Antibody substitutions against a DUF6985 domain-containing protein

The target was a DUF6985 domain-containing protein from Eubacteriales.

Target sequence: MIPNVHKNSIFWEGNIRLHDWDEYFGRELKIILNIGGDSIVDEVTALHKKGYDFLIAEQARILHTVIEAIFDKYPVWQEEYGYEGKEKEILMPDIDNKNELNQLIYPIKIFIMDVEKDGFPYIGIQFDCKWDQEHGVGVMLYKDNVVDIGGSDTAFMSWIAEEDKNRKKS

Starting antibody Fv, numbered sequentially along each chain: VH: EVKLQQSGAELARPGTSVKLSCKASGYTFTDFEIQWIKQRPGQGLEWIGAVNPKYGLARFSQKFKGKATLTADKSSSTAYMQLSSLSSEDSAVYFCARKYKNPQTGSYQGLGYWGQGTSVTVSA VL: DIVMTQSQKFMSTSIGDRVSITCKASQNVKHYVAWYQQKPGQSPKLLIYSATNRHTGVPDRFIGSESGTDFTLTISNMQSEDLADYFCQQDKGNRYAFGAGTKLELK

Modelled complex:
Amino acid sequence: MIPNVHKNSIFWEGNIRLHDWDEYFGRELKIILNIGGDSIVDEVTALHKKGYDFLIAEQARILHTVIEAIFDKYPVWQEEYGYEGKEKEILMPDIDNKNELNQLIYPIKIFIMDVEKDGFPYIGIQFDCKWDQEHGVGVMLYKDNVVDIGGSDTAFMSWIAEEDKNRKKS
Amino acid sequence: EVKLQQSGAELARPGTSVKLSCKASGYTFTDFEIQWIKQRPGQGLEWIGAVNPKYGLARFSQKFKGKATLTADKSSSTAYMQLSSLSSEDSAVYFCARKYKNPQTGSYQGLGYWGQGTSVTVSA
Amino acid sequence: DIVMTQSQKFMSTSIGDRVSITCKASQNVKHYVAWYQQKPGQSPKLLIYSATNRHTGVPDRFIGSESGTDFTLTISNMQSEDLADYFCQQDKGNRYAFGAGTKLELK
């Protein structure tokens, strides 16, 4: 149903190749595809297939959305981390444009969540980042919309997706 | 099995320095920061800082900048903390710790692994 | 640096009671809060991570919750082995901080 995804000891995992992402990062990426996020999933379903097909079809637009979100947050994170001098130069240099992020973040995992809204799954994207080995960067998406952005767990914690799904409009 | 083995108790004079060690085993040393925590007798926990063994870079709470130096030796999988210009305020138990990594998600969580602590006593 | 405030240094309780220990962050730390238990002469033990998630092996009676910058550890059915010191910790960004701790005592 989804290519290259198999149940390992705990999860449905495999690999996904996103050629537009390879071009942005200037290398062949090794991205793990996970089904379910922090949920144990019995089987890969048609819901999950929808998420996979969306990733493949819209990969360039998804990348643009995610890079924009990270770029917009980067100055705020620079303030929060507060690196100075040599540490700043190595870990969080000032950047002038979003293309410079390709040297600071590395996509490692994509999560097709079991949480869905209107028949479409939430999708999380996890990056390693140079400035925070332990938290990394995570983005939760619903279609074209960034639901939340933060550390890596933002990409796979079901409650983040559930909170968005159940949010009342004011 | 992840294990953090700390060096033995230190007795030191005011104005000197001590160097504490935390030897890590059971995991890839460069995949995790080593964090350092101070606890004075009958007192709470104070975060000192952390060393990233991959880059050899350290970060500190403001209180401990200039007091503590954190380093890591990849070849021995050992983190070190040097405390300088010792005073009675530095008499405490010092812990090293490492985050738990969730095997299901791969996320780093709270400090799931702690060394046994090293007692430092500063007296004339 | 972000300050984590545990306003009660001591709390008196009885076996079987529901007890809540509070912690307030000086600024928004999202869900990046952990709770630790420490008994005399021992290293701290992780109880809760990400504000609400129990660490492996932690009994169901330990419940973490959050509201804005307020964080709460609740013990729903206090047991004698739960008499200990409890610390909150924030680990957002690159500078972490512990609260000063709360000691649970018998009435």

All structures here were modelled, and every effect on binding was judged by a computed score, not measured in an experiment.

1. The first trial combined heavy-chain N52Y, Q104I and Y108R, and ranked worse than the starting design. In CDR-H2, Tyr52 traded a hydrogen bond with target Gln133 for packing. In CDR-H3, Ile104 added target Ile10 to an existing contact with Phe11. Arg108 formed a salt bridge with target Glu134, but heavy-chain Lys99 lost its own, suggesting that the new cation merely displaced the old one.

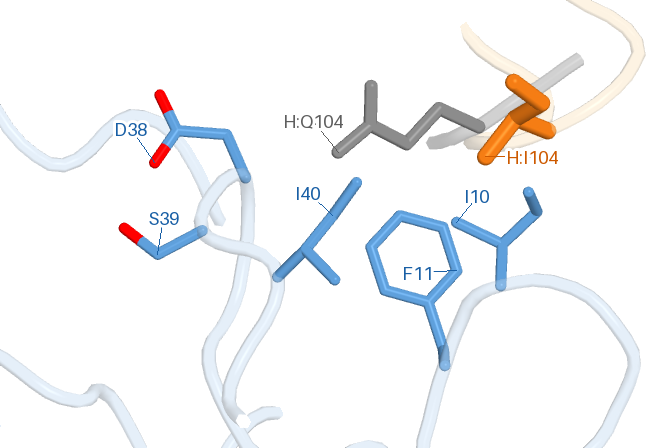
Heavy-chain Q104I near target Ile10 and Phe11, with the old side chain gray, the new one orange and target residues blue. In every panel, a dashed line is a polar contact in that particular model; the text counts only contacts that most of the models share.

2. Heavy-chain N52K and T105D left the ranking about the same. Lys52 gave up target Gln133 to hydrogen-bond with Tyr83 and pack against Leu91. In CDR-H3, Thr105 had rested on target Phe156, whereas the charged Asp105 only grazed Phe156 and Phe11. Gains and losses may have cancelled, and the starting design remained the current lead.

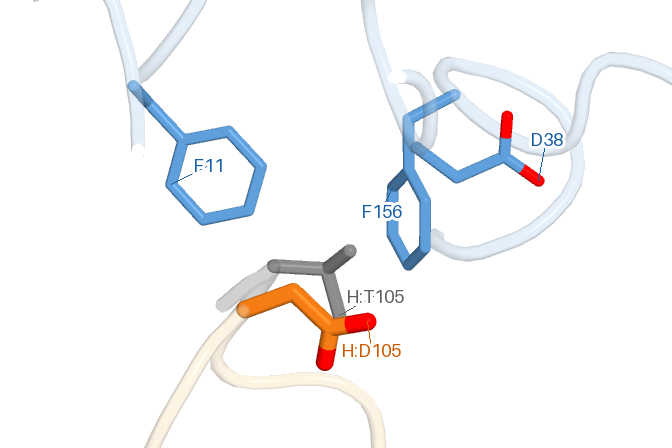
Heavy-chain T105D beside target Phe11, Asp38 and Phe156.

3. Heavy-chain Q104R and S107A, together with light-chain N94T, made no appreciable difference to the score. Arg104 extended its packing from target Phe11 to Ile10, and Ala107 lay against target Phe156 as serine had. In CDR-L3, Thr94 kept the packing and backbone hydrogen bond with target Tyr81 but lost Tyr83. These largely similar contacts fitted the neutral result, and nothing was carried forward.

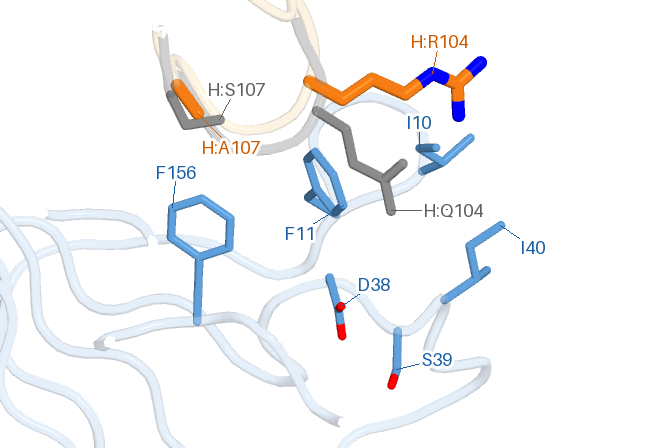
Heavy-chain Q104R and S107A with target Ile10, Phe11 and Phe156.

4. Light-chain Y32F, S50R and Y96W underperformed in silico. Tyr32 of CDR-L1 had packed against target His135 and hydrogen-bonded to Asp153 and the Gly151 backbone; phenylalanine, lacking the hydroxyl, held no steady contact. Nor did Trp96 in CDR-L3, where tyrosine had also met His135. Arg50 in CDR-L2 gained a salt bridge with target Asp153, apparently too little to offset these losses and that of the bridge from heavy-chain Lys99 to target Glu134.

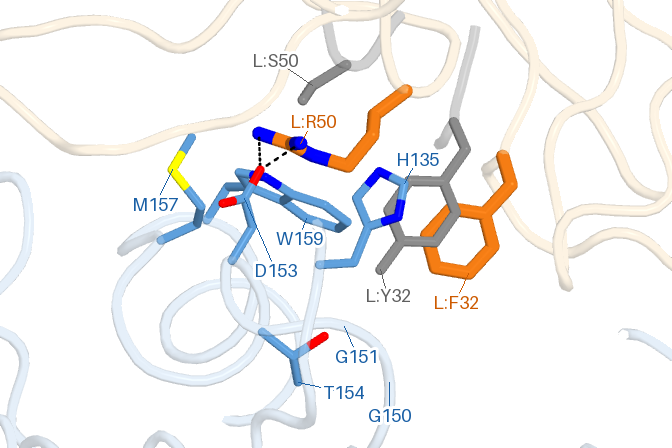
Light-chain Y32F and S50R near target His135, Gly151 and Asp153.

5. The calculation disfavored heavy-chain E33Y with light-chain S50A and D91T. In CDR-H1, Tyr33 removed a negative charge beside target Glu134 and added packing on Gln133, while position 50 stayed marginal to the interface. However, Thr91 in CDR-L3 lost the backbone hydrogen bond to target His135, and light-chain Tyr32 stopped packing on that histidine. The looser hold on His135 may have outweighed any relief of repulsion.

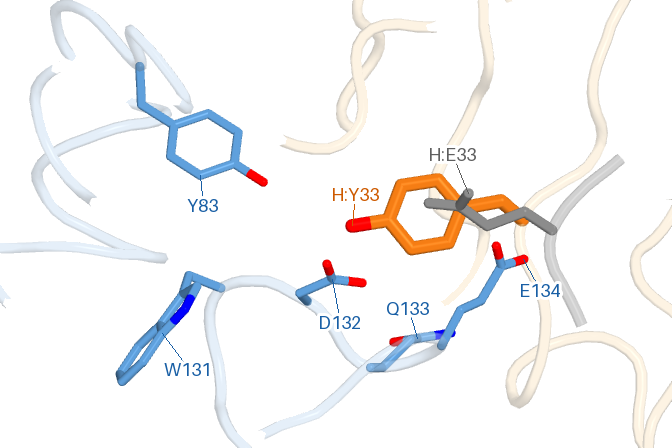
Heavy-chain E33Y near target Tyr83, Gln133 and Glu134.

6. Heavy-chain Y108I and light-chain G93N brought a predicted gain. Ile108 preserved the packing on target Glu134 with a smaller side chain. In CDR-L3, Gly93 had scarcely reached the target, whereas Asn93 lay against target Glu80 and Tyr81. Filling that space plausibly helped, although neighboring light-chain Asp91 and Asn94 each lost a hydrogen bond and neither substitution was tested alone. Both were carried forward in the current lead.

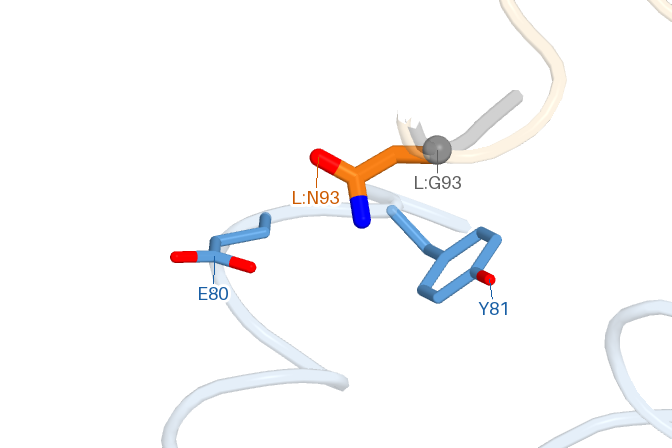
Light-chain G93N beside target Glu80 and Tyr81.

7. Heavy-chain K54Q and T105V with light-chain K92R proved inferior by the score. Position 54 in CDR-H2 remained at the fringe of target Gln133, Val105 added target Phe11 to its contact with Phe156, and Arg92 formed a salt bridge with target Glu80. These local changes did not explain the decline. A possible cost lay elsewhere, as heavy-chain Glu33 lost its packing and backbone hydrogen bond with target Glu134.

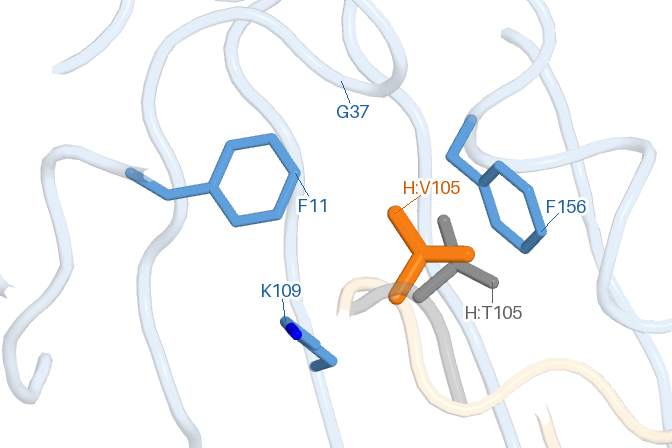
Heavy-chain T105V with target Phe11 and Phe156.

8. Heavy-chain D31S with light-chain Y32P and S50R ranked worse than the current lead. Ser31 in CDR-H1 kept the hydrogen bond to target Gln133, which was made through the backbone. Pro32 lost the tyrosine's contacts with target His135 and Gly151, and this time Arg50 only brushed target Asp153 and Trp159. The salt bridge between heavy-chain Lys99 and target Glu134 also disappeared, leaving probable losses with little compensation.

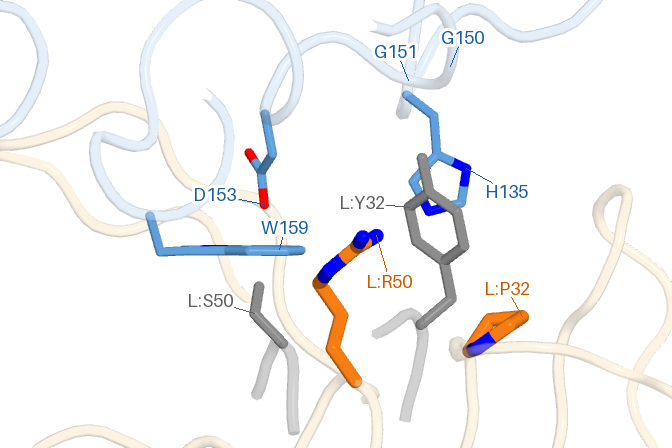
Light-chain Y32P and S50R near target His135, Gly151, Asp153 and Trp159.

9. Heavy-chain E33N and light-chain N94T outperformed the current lead in silico, and both were retained. Asn33 made little contact, but it removed a carboxylate from beside target Glu134, which gained a hydrogen bond from heavy-chain Gln35. Thr94 kept target Asp132 and released Tyr81, while light-chain Asp91 regained its bond to target His135 but approached the like charge of Glu134. Reduced repulsion at position 33 may have contributed, though trial 5 showed that it did not guarantee a gain.

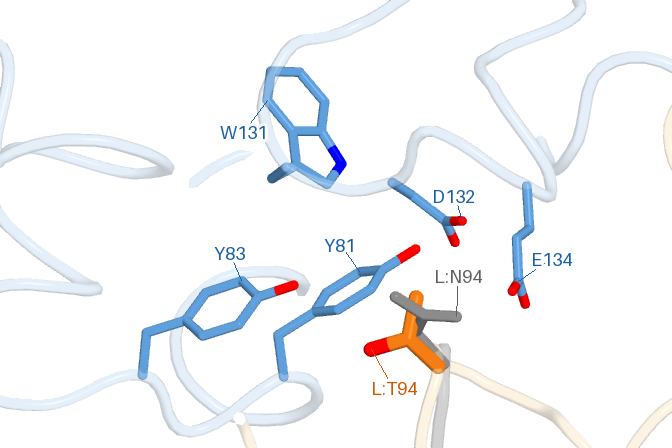
Light-chain N94T near target Tyr81, Asp132 and Glu134.

10. With heavy-chain Q104R and I108P, the ranking was essentially unchanged. Arg104 kept the glutamine's contacts with target Phe11 and Lys109, and also packed against Asp38 and hydrogen-bonded to the backbones of Gly37 and Ser39. Pro108 still packed on target Glu134, and heavy-chain Ser107 gained bonds to target Gln126 and Ser152. The contacts did not explain why this richer network brought no advantage, and the pair was not kept.

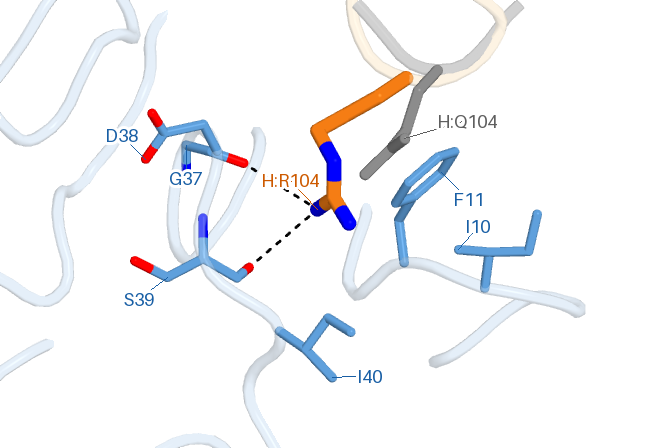
Heavy-chain Q104R with target Phe11, Gly37, Asp38 and Ser39.

11. The calculation favored heavy-chain N52I, Q104R and I108H, and all three entered the current lead. Ile52, like the asparagine before it, made only slight contact. Arg104 again reached the target loop from Gly37 to Ser39, whose backbone carbonyls suit a long hydrogen-bond donor. His108 kept the packing on target Glu134 and added a hydrogen bond to the Gln133 backbone. Since Q104R had appeared in two neutral trials, the gain may have depended on its new partners.

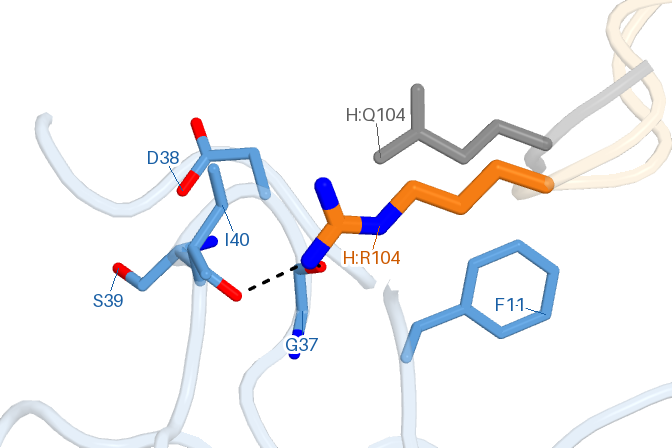
Heavy-chain Q104R beside target Phe11 and the loop from Gly37 to Ile40.

12. Heavy-chain S107A with light-chain D91R and T94G produced a large predicted loss. Ala107 still met target Phe156, but Gly94 gave up the packing on target Asp132. Arg91 removed a like charge near target Glu134 and both bonded to and packed against His135. Meanwhile, light-chain Tyr32 lost its packing on that histidine and heavy-chain Lys99 lost its salt bridge to Glu134. The bulky cation may have disrupted this cluster, although the glycine could have shared the responsibility.

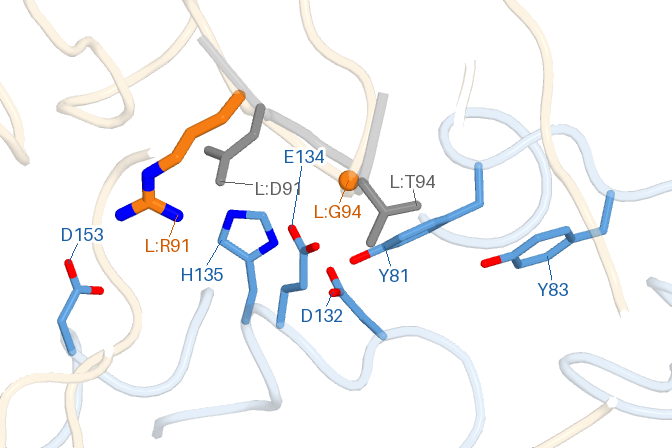
Light-chain D91R and T94G near target Asp132, Glu134 and His135.

13. Heavy-chain K54S and P103Y ranked level with the current lead and were not adopted. Ser54 replaced the lysine's packing on target Gln133 with a hydrogen bond. In CDR-H3, Tyr103 packed against target Phe11, which proline had barely reached. Both positions appeared tolerant, but the added aromatic contact yielded no net predicted gain in this pairing.

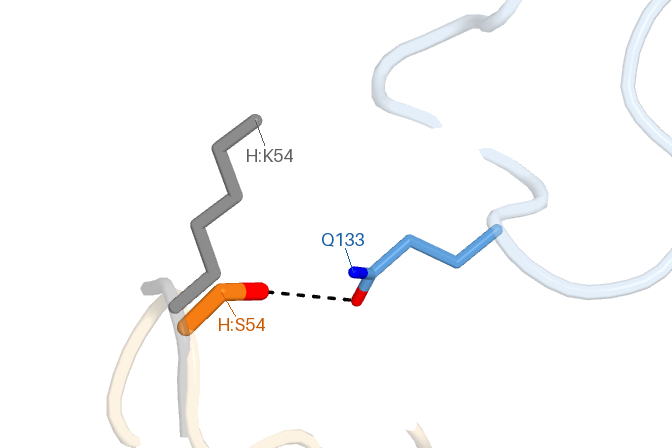
Heavy-chain K54S beside target Gln133.

14. Heavy-chain I52L and S107G with light-chain N93P were inferior by the score. Leu52 remained peripheral, and Gly107 lacked a side chain to rest on target Phe156. Pro93 kept target Tyr81 but exchanged Glu80 for His135. Target Glu134 gained some contacts, yet lost its salt bridge with heavy-chain Lys99 and its packing with light-chain Tyr96. Glycine and proline both alter backbone preferences, so either might have unsettled these loops.

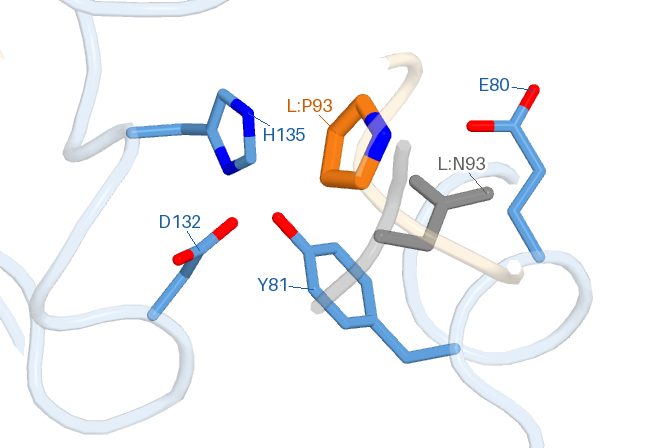
Light-chain N93P near target Glu80, Tyr81 and His135.

15. Heavy-chain N33R and T105N had a neutral predicted effect, leaving the current lead in place. Where Asn33 had made little contact, Arg33 hydrogen-bonded to target Tyr83 and the Trp131 backbone, though it formed no salt bridge with Glu134. Asn105 reproduced the threonine's backbone bond to target Gln126 and its packing on Phe156. Heavy-chain Lys54 lost its packing on target Gln133, perhaps offsetting the new bonds.

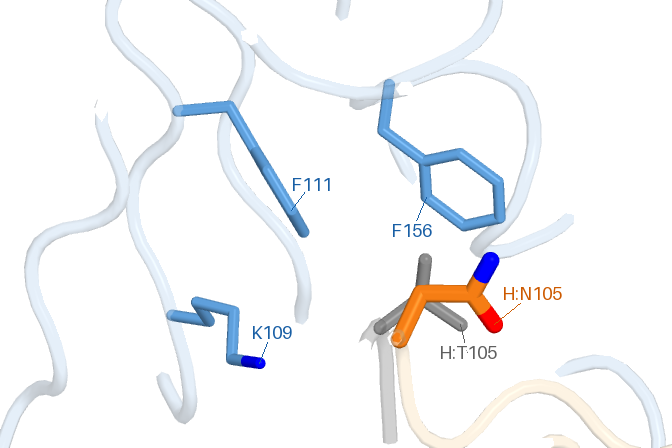
Heavy-chain T105N near target Lys109, Phe111 and Phe156.

16. A predicted loss followed heavy-chain Y55K and light-chain Y32E. Tyr55 in CDR-H2 had covered target Ile90, Leu91 and Lys130, whereas lysine reached only Leu91. Glu32 abandoned target His135 and Gly151 and placed a negative charge near Asp153. Each substitution replaced a well-packed ring with a charged side chain, and new polar contacts to target Asp148 and Asp153 apparently could not compensate.

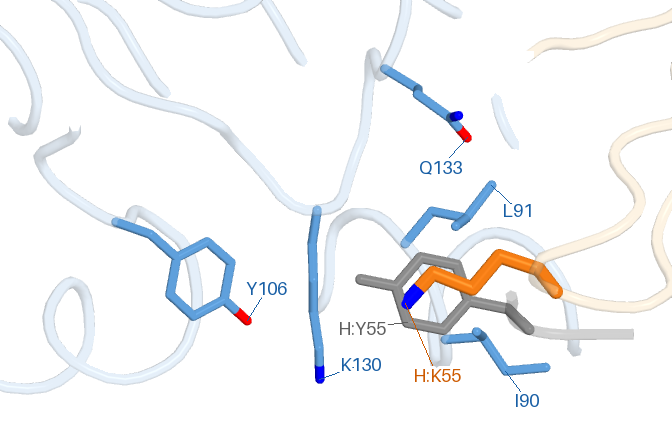
Heavy-chain Y55K near target Ile90, Leu91 and Lys130.

17. Heavy-chain H108F and light-chain Y32N underperformed in silico. Phe108 still packed on target Glu134, but its nonpolar ring could not hydrogen-bond to the Gln133 backbone. Asn32 only skimmed target His135 and lost the bond to Gly151, probably because it was too short. Light-chain His31 and Tyr96 also lost their packing on target Asp153 and Glu134, respectively.

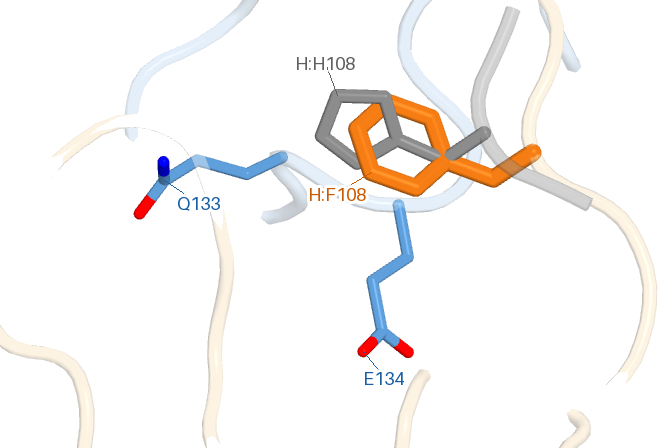
Heavy-chain H108F beside target Gln133 and Glu134.

The best design overall was that of trial 11, which ranked far better than the start and had a confidently predicted interface. It carried heavy-chain E33N, N52I, Q104R and Y108H, and light-chain G93N and N94T.

Final sequence: VH: EVKLQQSGAELARPGTSVKLSCKASGYTFTDFNIQWIKQRPGQGLEWIGAVIPKYGLARFSQKFKGKATLTADKSSSTAYMQLSSLSSEDSAVYFCARKYKNPRTGSHQGLGYWGQGTSVTVSA VL: DIVMTQSQKFMSTSIGDRVSITCKASQNVKHYVAWYQQKPGQSPKLLIYSATNRHTGVPDRFIGSESGTDFTLTISNMQSEDLADYFCQQDKNTRYAFGAGTKLELK

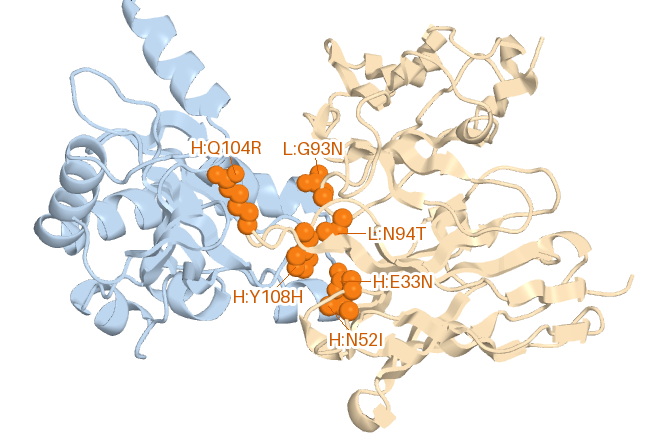
The final complex, with the target pale blue, the antibody pale orange and side chains that differ from the start as orange spheres.

The predictions favored a binder that enclosed the target loop from Asp132 to His135. Target Glu134 was held by a cation at heavy-chain Lys99 and by hydrogen-bond donors at heavy-chain Gln35 and light-chain Tyr96; every trial that lost the Lys99 salt bridge ranked worse. Target Gln133 was served by the backbone of heavy-chain Thr30 and Asp31 and by the polar ring of His108. Target His135 and Gly151 suited the ring and hydroxyl of light-chain Tyr32, all four replacements of which fell in losing trials, though always alongside other substitutions.

Around this core, the calculation favored aromatic and aliphatic cover for target Ile90 and Leu91 from heavy-chain Tyr55 and Leu57, and small side chains at heavy-chain 105 and 107 against target Phe156. The best combination also had a neutral residue at heavy-chain 33, a long donor at heavy-chain 104 for the target loop around Asp38, and a side chain at light-chain 93 to meet target Glu80 and Tyr81. The predictions argued against exchanging packed tyrosines for charges, introducing glycine at contacting positions, and replacing light-chain Asp91, despite its nearness to target Glu134. Adding arginine simply to match the target's acidic residues was not rewarded: each trial in which a new arginine formed a salt bridge ranked worse overall.